# Reading the interface between a minibinder and a Halomonas endonuclease

A binder for this site on a putative endonuclease from Halomonas faces a mixed surface. Exposed nonpolar side chains lie among arginines, lysines and acidic residues, and any charged group that the binder covers needs a partner to make up for the water it loses.

Target sequence: MNAEQATPHEAPVWHLYLLETAGGALYTGITTDVERRLAEHAAGRGAKALRGKGPLTLRHREPVGSHGDALRREAEIKRLSAAGKRAWLDARATAPGHHEESRCTPS

Starting design, a minibinder of 94 residues: SELDEYYKLFEEVLAEGEKVLRKYAEEKKLTPKQTRELLSYFYDAFTDAYNEVVAEARKKGLSKEEVRKKLEEGAKKSYEKIMKMFDERLKAAQ

The two are predicted to dock like this:
């Protein structure tokens, strides 16, 4: 009769994101609301490491799933060297749908 | 690994703070949307605290006990500030 599973699917979906500072450093984070979190960072109310480092550019975002999965994914990215993070990001930049103002138009 | 141990501490402390906030949400009869917002603010703030503590721990060689204590302090500051913010919202709505 009550065939619905008692499942963890009611938890929010966590996202991974990478920001680039004006100085070119990459910041890795997770959140359930990327737009709100970016606004907090831009206003100086977010991560201490990002204060005074603007303008900030969103380089990548992706859904992950549970909080624990997102923490694990965040850790994997943070273990990378600066060059490793750049390479990881470049590999994703070839994916369709990457949005950036430098998007080419045919001449 | 070291990062796995830090994540385990993070998860334990996060769960403790989440329990405090869920009890608060029930006592204040927050809607599901309000409860999700409450937790979302905490998750973001505590994730910041975690990243700062890990950076300090790797720089200074902090023990696991020192890391846990700093995470507990960060979590407590975070959820207390958030509950205070929601107290003001609820008072203004009356």
């Amino acid at each position: 009769m009550n065939a619905e599973q008692a499942t963890p699917h009611e938890a929010p979906v966590w996202h991974l994101y990478l920001l680039e500072t004006a100085g070119g450093a990459l910041y890795t984070g997770i959140t359930t609301d990327v737009e709100r979190r970016l606004a907090e960072h831009a206003a100086g109310r977010g991560a201490k490491a990002l204060r005074g480092k603007g303008p900030l550019t969103l380089r990548h975002r992706e859904p992950v799933g549970s909080h624990g999965d997102a923490l694990r994914r965040e850790a994997e990215i943070k273990r990378l060297s600066a060059a490793g993070k750049r390479a990881w990001l470049d590999a994703r930049a070839t994916a369709p749908g990457h949005h950036e103002e430098s998007r080419c138009t045919p001449s | 690994s070291e990062l796995d141990e830090y994540y385990k501490l993070f998860e334990e402390v996060l769960a403790e703070g989440e329990k405090v906030l869920r009890k608060y949400a029930e006592e204040k009869k927050l809607t599901p949307k309000q409860t999700r917002e409450l937790l979302s603010y905490f998750y973001d703030a505590f994730t910041d605290a975690y990243n700062e503590v890990v950076a300090e721990a790797r720089k200074k060689g902090l023990s696991k006990e020192e890391v846990r204590k700093k995470l507990e302090e960060g979590a407590k500051k975070s959820y207390e500030k958030i509950m205070k913010m929601f107290d003001e919202r609820l008072k203004a709505a009356q």

All structures and binding effects here are computed, not measured, and may be mistaken. Each trial makes one or more replacements in the reference, the best binder design so far, and is compared with it.

## Trial 1: D4E

Problem. Before D4E goes on an order sheet, is it expected to hurt binding?

Solution. No, it is predicted to be essentially neutral. Asp4, in the binder's first helix, has no steady partner, whereas the longer Glu4 forms a salt bridge with target Arg72. An exposed ion pair competes with water, which may explain why it earns so little. The starting design remains the reference.

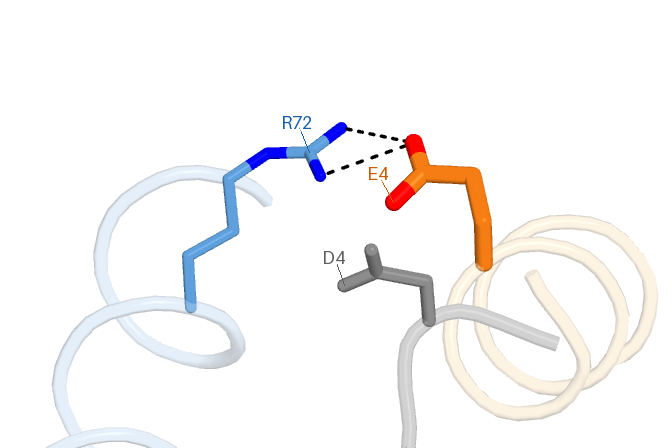
D4E beside target Arg72, with the old side chain in gray, the new one in orange and the target in blue. The close-ups each come from a single predicted structure, whose polar contacts are dashed; the description keeps to bonds found in a majority of the models.

## Trial 2: Y43H

Problem. Indicate whether Y43H raises, lowers or preserves predicted binding.

Solution. It preserves it. In the binder's second helix, His43 rests against target Trp14 as Tyr43 does, suggesting that a smaller aromatic ring can do the same job. Binder Ser40 loses a backbone hydrogen bond to target Arg36 at no evident net cost. The reference keeps Tyr43.

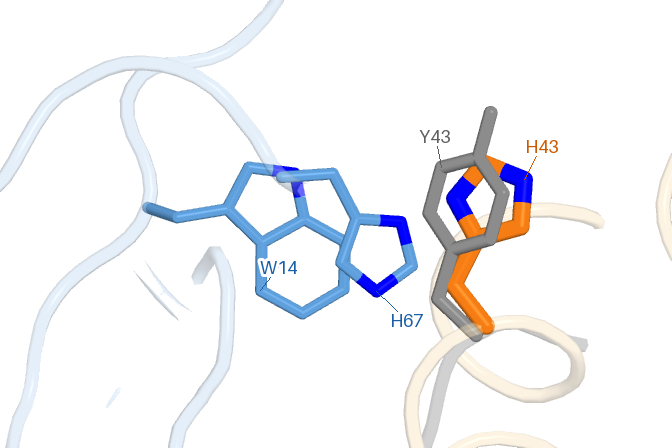
Y43H with target Trp14 and His67.

## Trial 3: Y7I

Problem. True or false: Y7I weakens predicted binding.

Solution. False, predicted binding becomes far stronger. Tyr7, in the binder's first helix, lies against target Leu71. Ile7 touches both Leu71 and Arg72, and binder Leu3 now meets target Arg72 and Ala75. The compact, branched side chain probably lets the helices fit together more closely than the long ring allows. This design becomes the reference.

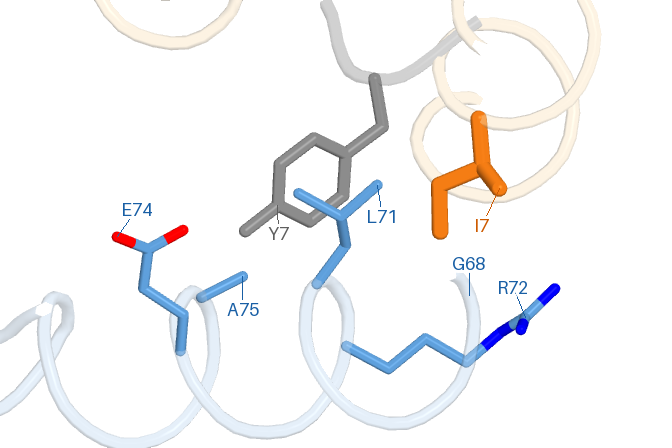
Y7I among target Gly68, Leu71, Arg72, Glu74 and Ala75.

## Trial 4: Y43V

Problem. A basic question: what does Y43V do to computed affinity?

Solution. It reduces it greatly. In the current reference, binder Tyr43 touches target Pro12 and Trp14, while Val43 reaches only Trp14. Since histidine is tolerated here, the likely loss is the flat ring, whose broad face valine cannot supply. Tyr43 stays.

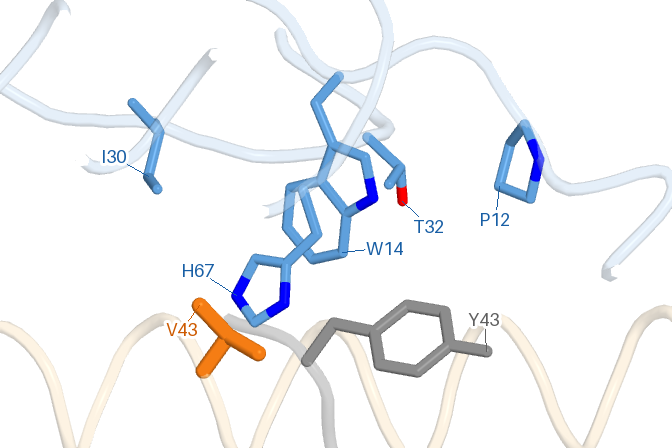
Y43V with target Pro12, Trp14, Ile30, Thr32 and His67.

## Trial 5: A15P/D48E

Problem. What consequence does A15P/D48E have for modelled binding?

Solution. Modelled binding becomes stronger. Glu48, in the binder's second helix, keeps the salt bridge that Asp48 makes with target Arg37. It also reaches the target's loop residue Ala47, touching it and hydrogen bonding to its backbone. Neither alanine nor proline at binder position 15 has a steady target contact, and proline usually strains a helix. Glutamate's extra reach is therefore a plausible explanation, but the two effects cannot be separated. Both replacements enter the reference.

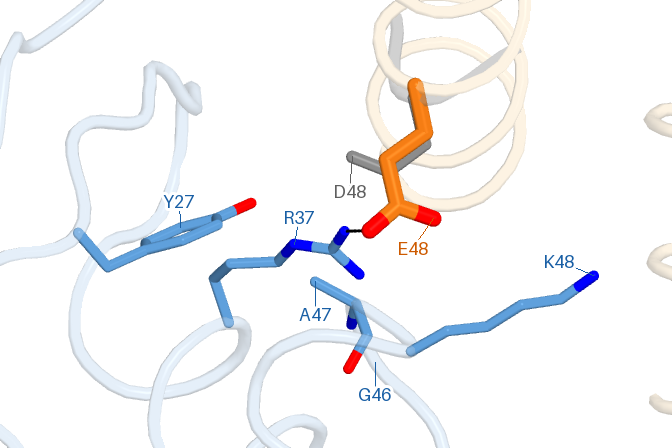
D48E with target Tyr27, Arg37, Gly46, Ala47 and Lys48.

## Trial 6: D4E

Problem. Estimate whether D4E improves, impairs or maintains binding in the present reference.

Solution. It is expected to maintain it. Binder Asp4 now forms its own salt bridge with target Arg72, so Glu4 merely repeats the pairing. A backbone hydrogen bond appears between binder Ser40 and target Arg36, with no clear benefit. The reference keeps Asp4.

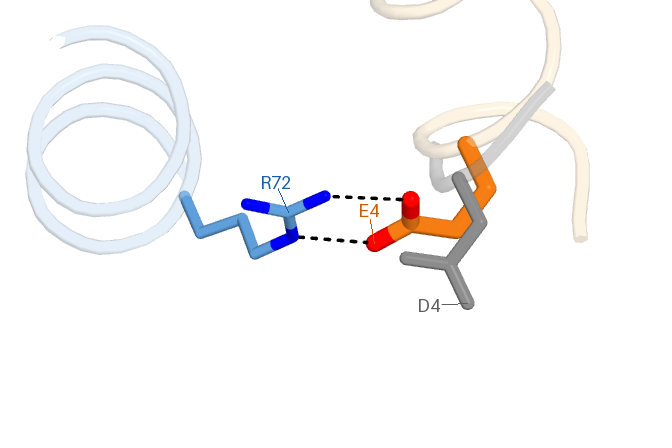
D4E next to target Arg72.

## Trial 7: N51H

Problem. Would ordering the binder with N51H be expected to harm binding?

Solution. No, it is predicted to help. Both Asn51 and His51, in the binder's second helix, hydrogen bond to target Glu74. The rigid ring may present its donor to the carboxylate more favorably, but the contacts themselves do not explain the gain. His51 is carried forward.

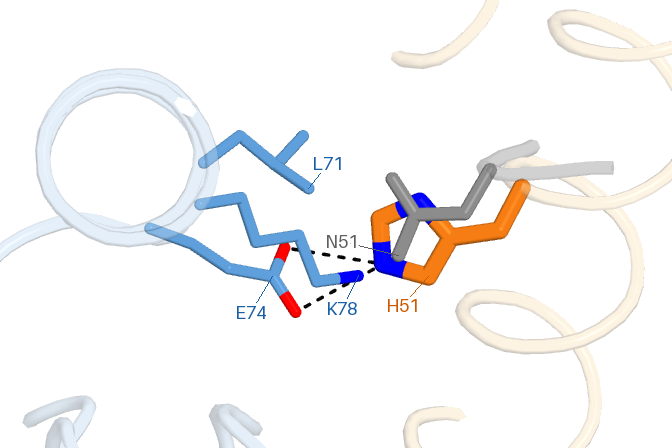
N51H with target Leu71, Glu74 and Lys78.

## Trial 8: S40E

Problem. State whether S40E raises, lowers or preserves computed binding.

Solution. It preserves it. Ser40, in the binder's second helix, hydrogen bonds to target Thr32 and Arg36. Glutamate keeps the bond to Thr32, lies against that residue and forms a salt bridge with target Arg36, but it also brings negative charge near target Asp33. Attraction and repulsion may roughly cancel. Ser40 stays.

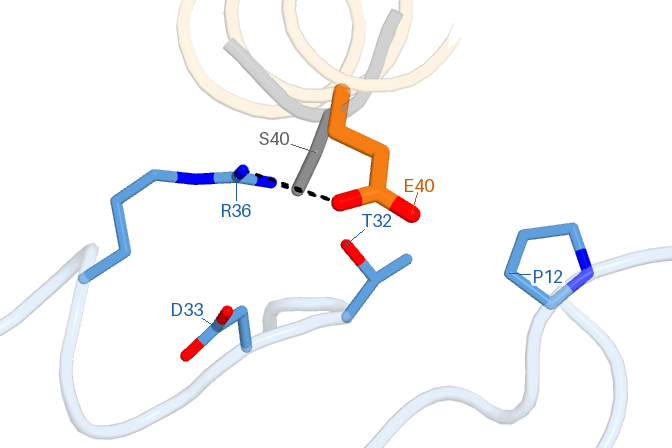
S40E with target Pro12, Thr32, Asp33 and Arg36.

## Trial 9: G17A

Problem. True or false: G17A is predicted to make a weaker binder.

Solution. False; predicted binding barely shifts. Position 17, in the binder's first helix, makes no lasting contact with the target as either residue. Alanine generally suits a helix better than glycine, but no such advantage shows here, and the reference is unchanged.

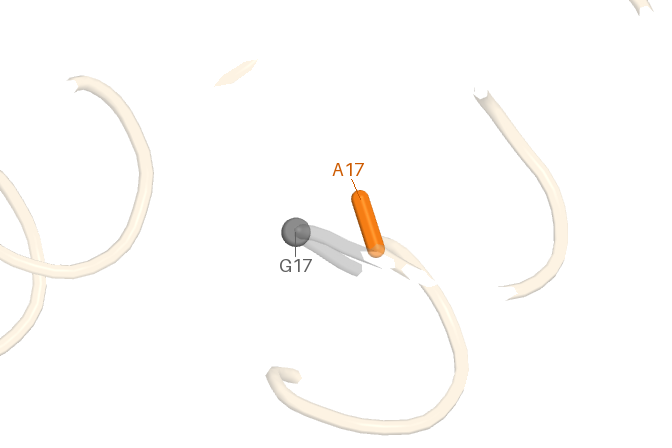
G17A, with no target residue near enough to be drawn.

## Trial 10: E52L

Problem. What does E52L do to predicted affinity?

Solution. It leaves it about the same. Glu52, in the binder's second helix, pairs with target Lys48, whereas Leu52 finds no steady partner. That salt bridge seems to contribute little, perhaps because water serves both flexible, charged side chains nearly as well. Glu52 is retained.

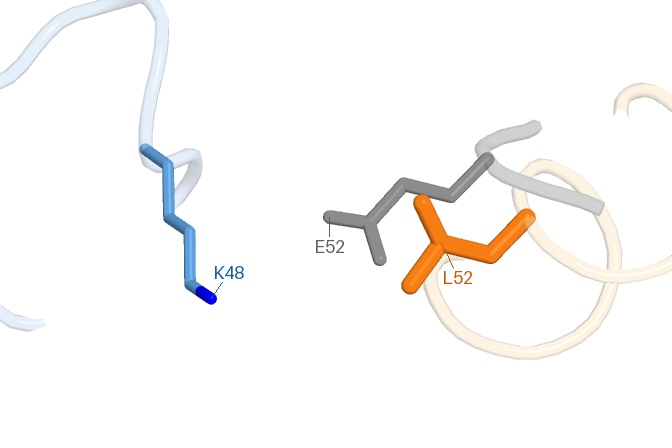
E52L beside target Lys48.

## Trial 11: I7E

Problem. What is the consequence of I7E for modelled binding?

Solution. Modelled binding becomes far weaker. Binder Glu7 touches target Gly68 and Leu71 and trades isoleucine's packing against Arg72 for a salt bridge. Binder Leu3, Phe10 and Glu48 lose their packing against target Ala75, Leu71 and Ala47, respectively, although binder Tyr43 gains target Pro12 and Thr32. Placing a carboxylate against a leucine probably costs more than the ion pair repays. Together with the tyrosine result, this suggests that the position needs a side chain both compact and nonpolar. Ile7 stays.

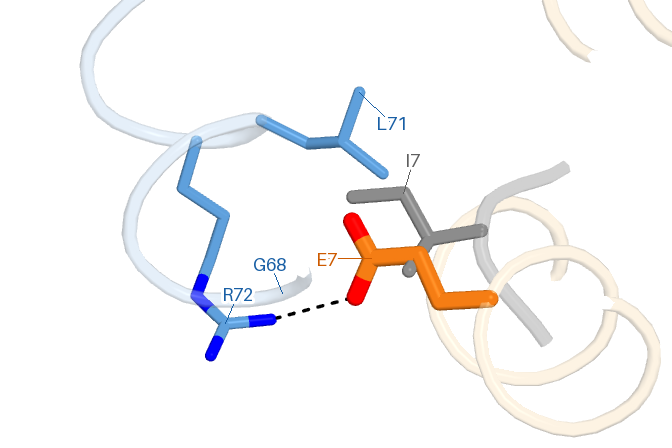
I7E with target Gly68, Leu71 and Arg72.

## Trial 12: Y43W

Problem. Estimate whether Y43W improves, impairs or maintains binding.

Solution. It is predicted to maintain it. Binder Tyr43 touches target Trp14 in this reference, and Trp43 spreads across Pro12, Trp14 and Thr32, while binder Glu48 slips off target Ala47. Histidine, tyrosine and tryptophan all perform similarly, so having a ring appears to matter more than its size. The reference keeps Tyr43.

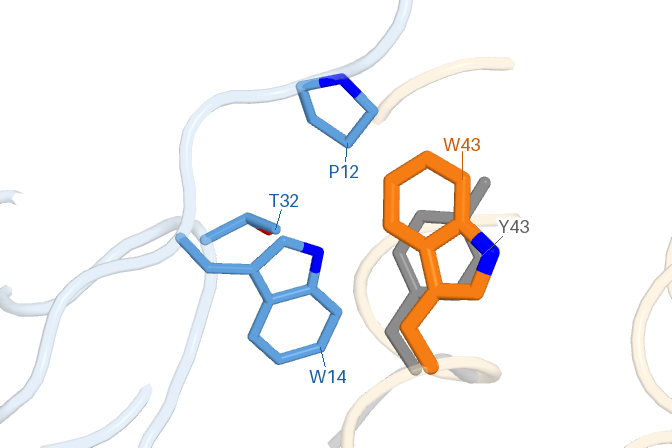
Y43W with target Pro12, Trp14 and Thr32.

## Trial 13: K8S/R36K

Problem. Before K8S/R36K is ordered, should it be expected to hurt binding?

Solution. No, the pair is computed to be essentially neutral. Position 8, in the binder's first helix, has no steady target contact before or after. In the second helix, binder Arg36 only grazes target Thr7, and Lys36 only grazes target Glu4. Both positions seem peripheral, and neither replacement is kept.

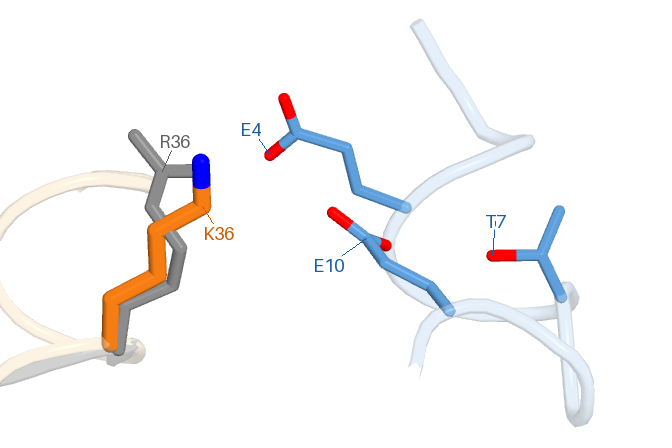
The binder's R36K with target Glu4, Thr7 and Glu10.

## Trial 14: Y41G

Problem. Indicate whether Y41G raises, lowers or preserves predicted binding.

Solution. It lowers it. Tyr41, in the binder's second helix, lies across target Arg36 and Glu40, whereas Gly41 scarcely reaches that arginine. Binder Glu48 also loses its hydrogen bond to target Tyr27 and its packing against Ala47, although binder Tyr43 gains target Pro12. The cause may be the missing ring surface, a helix loosened by glycine, or both. Tyr41 stays.

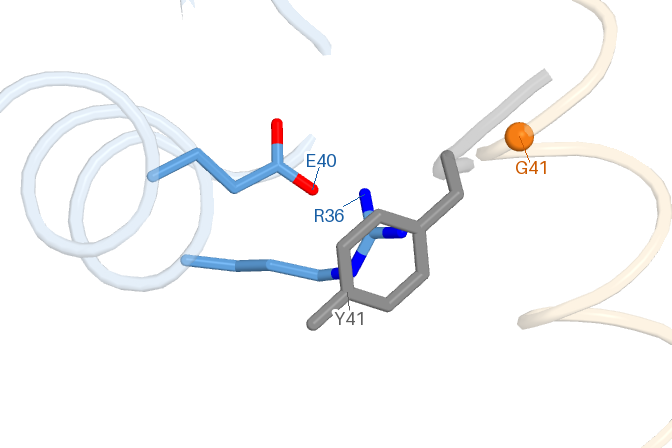
Y41G with target Arg36 and Glu40.

## Trial 15: E48N/Y50L

Problem. True or false: E48N/Y50L weakens computed binding.

Solution. True, it becomes weaker. Binder Glu48 engages target Tyr27, Arg37 and Ala47, and the shorter, neutral Asn48 holds none of them. Nearby, binder Leu50 touches target Leu71 as Tyr50 does. Binder Leu3 and Phe10 lose target Ala75 and Leu71, respectively, while binder Ile7 gains target Gly68. Loss of the glutamate's network is a plausible cause, but removing the ring at position 50 may also matter. Neither replacement is kept.

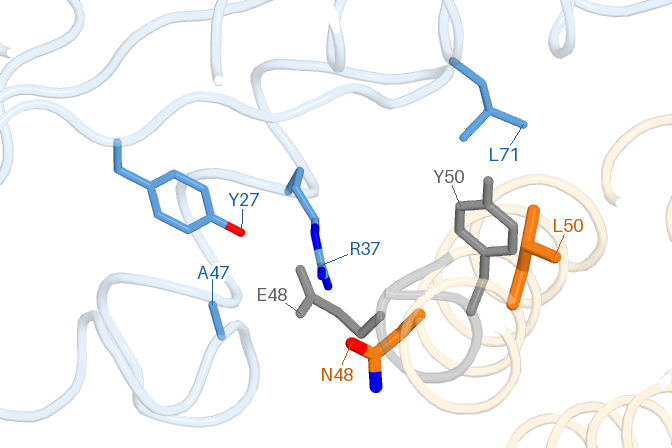
E48N/Y50L with target Tyr27, Arg37, Ala47 and Leu71.

## Trial 16: T47V

Problem. Estimate whether T47V improves, impairs or maintains binding.

Solution. It is predicted to improve it. Thr47, in the binder's second helix, touches target Ile30 and hydrogen bonds to target His67. Valine has a similar shape, with a methyl in place of the hydroxyl, and contacts both Trp14 and Ile30 on the target's strands. Binder Glu11 takes over as a partner for His67, resting against it and hydrogen bonding both to it and to the backbone of target Gly68. The gain plausibly comes from covering a nonpolar patch while keeping the histidine satisfied. Val47 joins the reference.

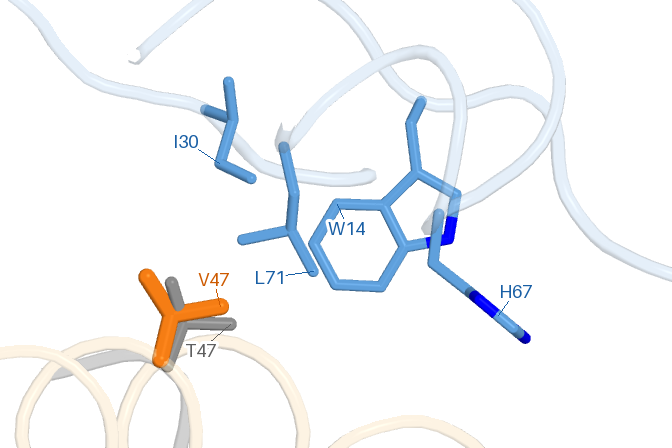
T47V with target Trp14, Ile30, His67 and Leu71.

## What this target wants from a binder

The best design of the series carries Y7I/A15P/T47V/D48E/N51H. It ranks far above the starting design, and its interface is predicted with confidence.

Its sequence: SELDEYIKLFEEVLPEGEKVLRKYAEEKKLTPKQTRELLSYFYDAFVEAYHEVVAEARKKGLSKEEVRKKLEEGAKKSYEKIMKMFDERLKAAQ

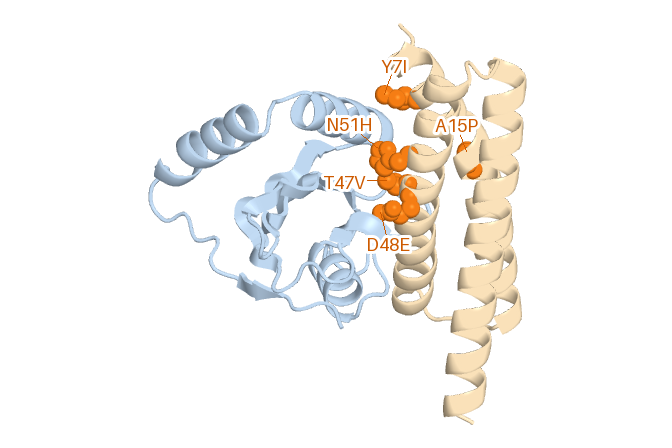
The whole final complex, with the target in pale blue, the binder in pale orange and the side chains that differ from the start as orange spheres.

The predictions favor compact nonpolar side chains at two binder positions: Ile7 against target Leu71 and Arg72, and Val47 against target Trp14 and Ile30. Binder Leu3, Phe10, Leu14 and Tyr50 add packing along the target's helix from His67 to Ala75. An aromatic ring is favored at binder position 43, beside target Trp14, and tyrosine is preferred to glycine at 41.

Around this core, the favored designs match the target's polar groups. Binder His51 meets target Glu74, and binder Glu48, tested only alongside other replacements, spans target Tyr27, Arg37 and Ala47. Adding or removing salt bridges at binder positions 4, 40 and 52 changes predicted binding little. The predictions advise against a carboxylate or a bulky ring at 7, a small branched residue at 43, stripping the side chain from 41, and giving up Glu48 and Tyr50 together.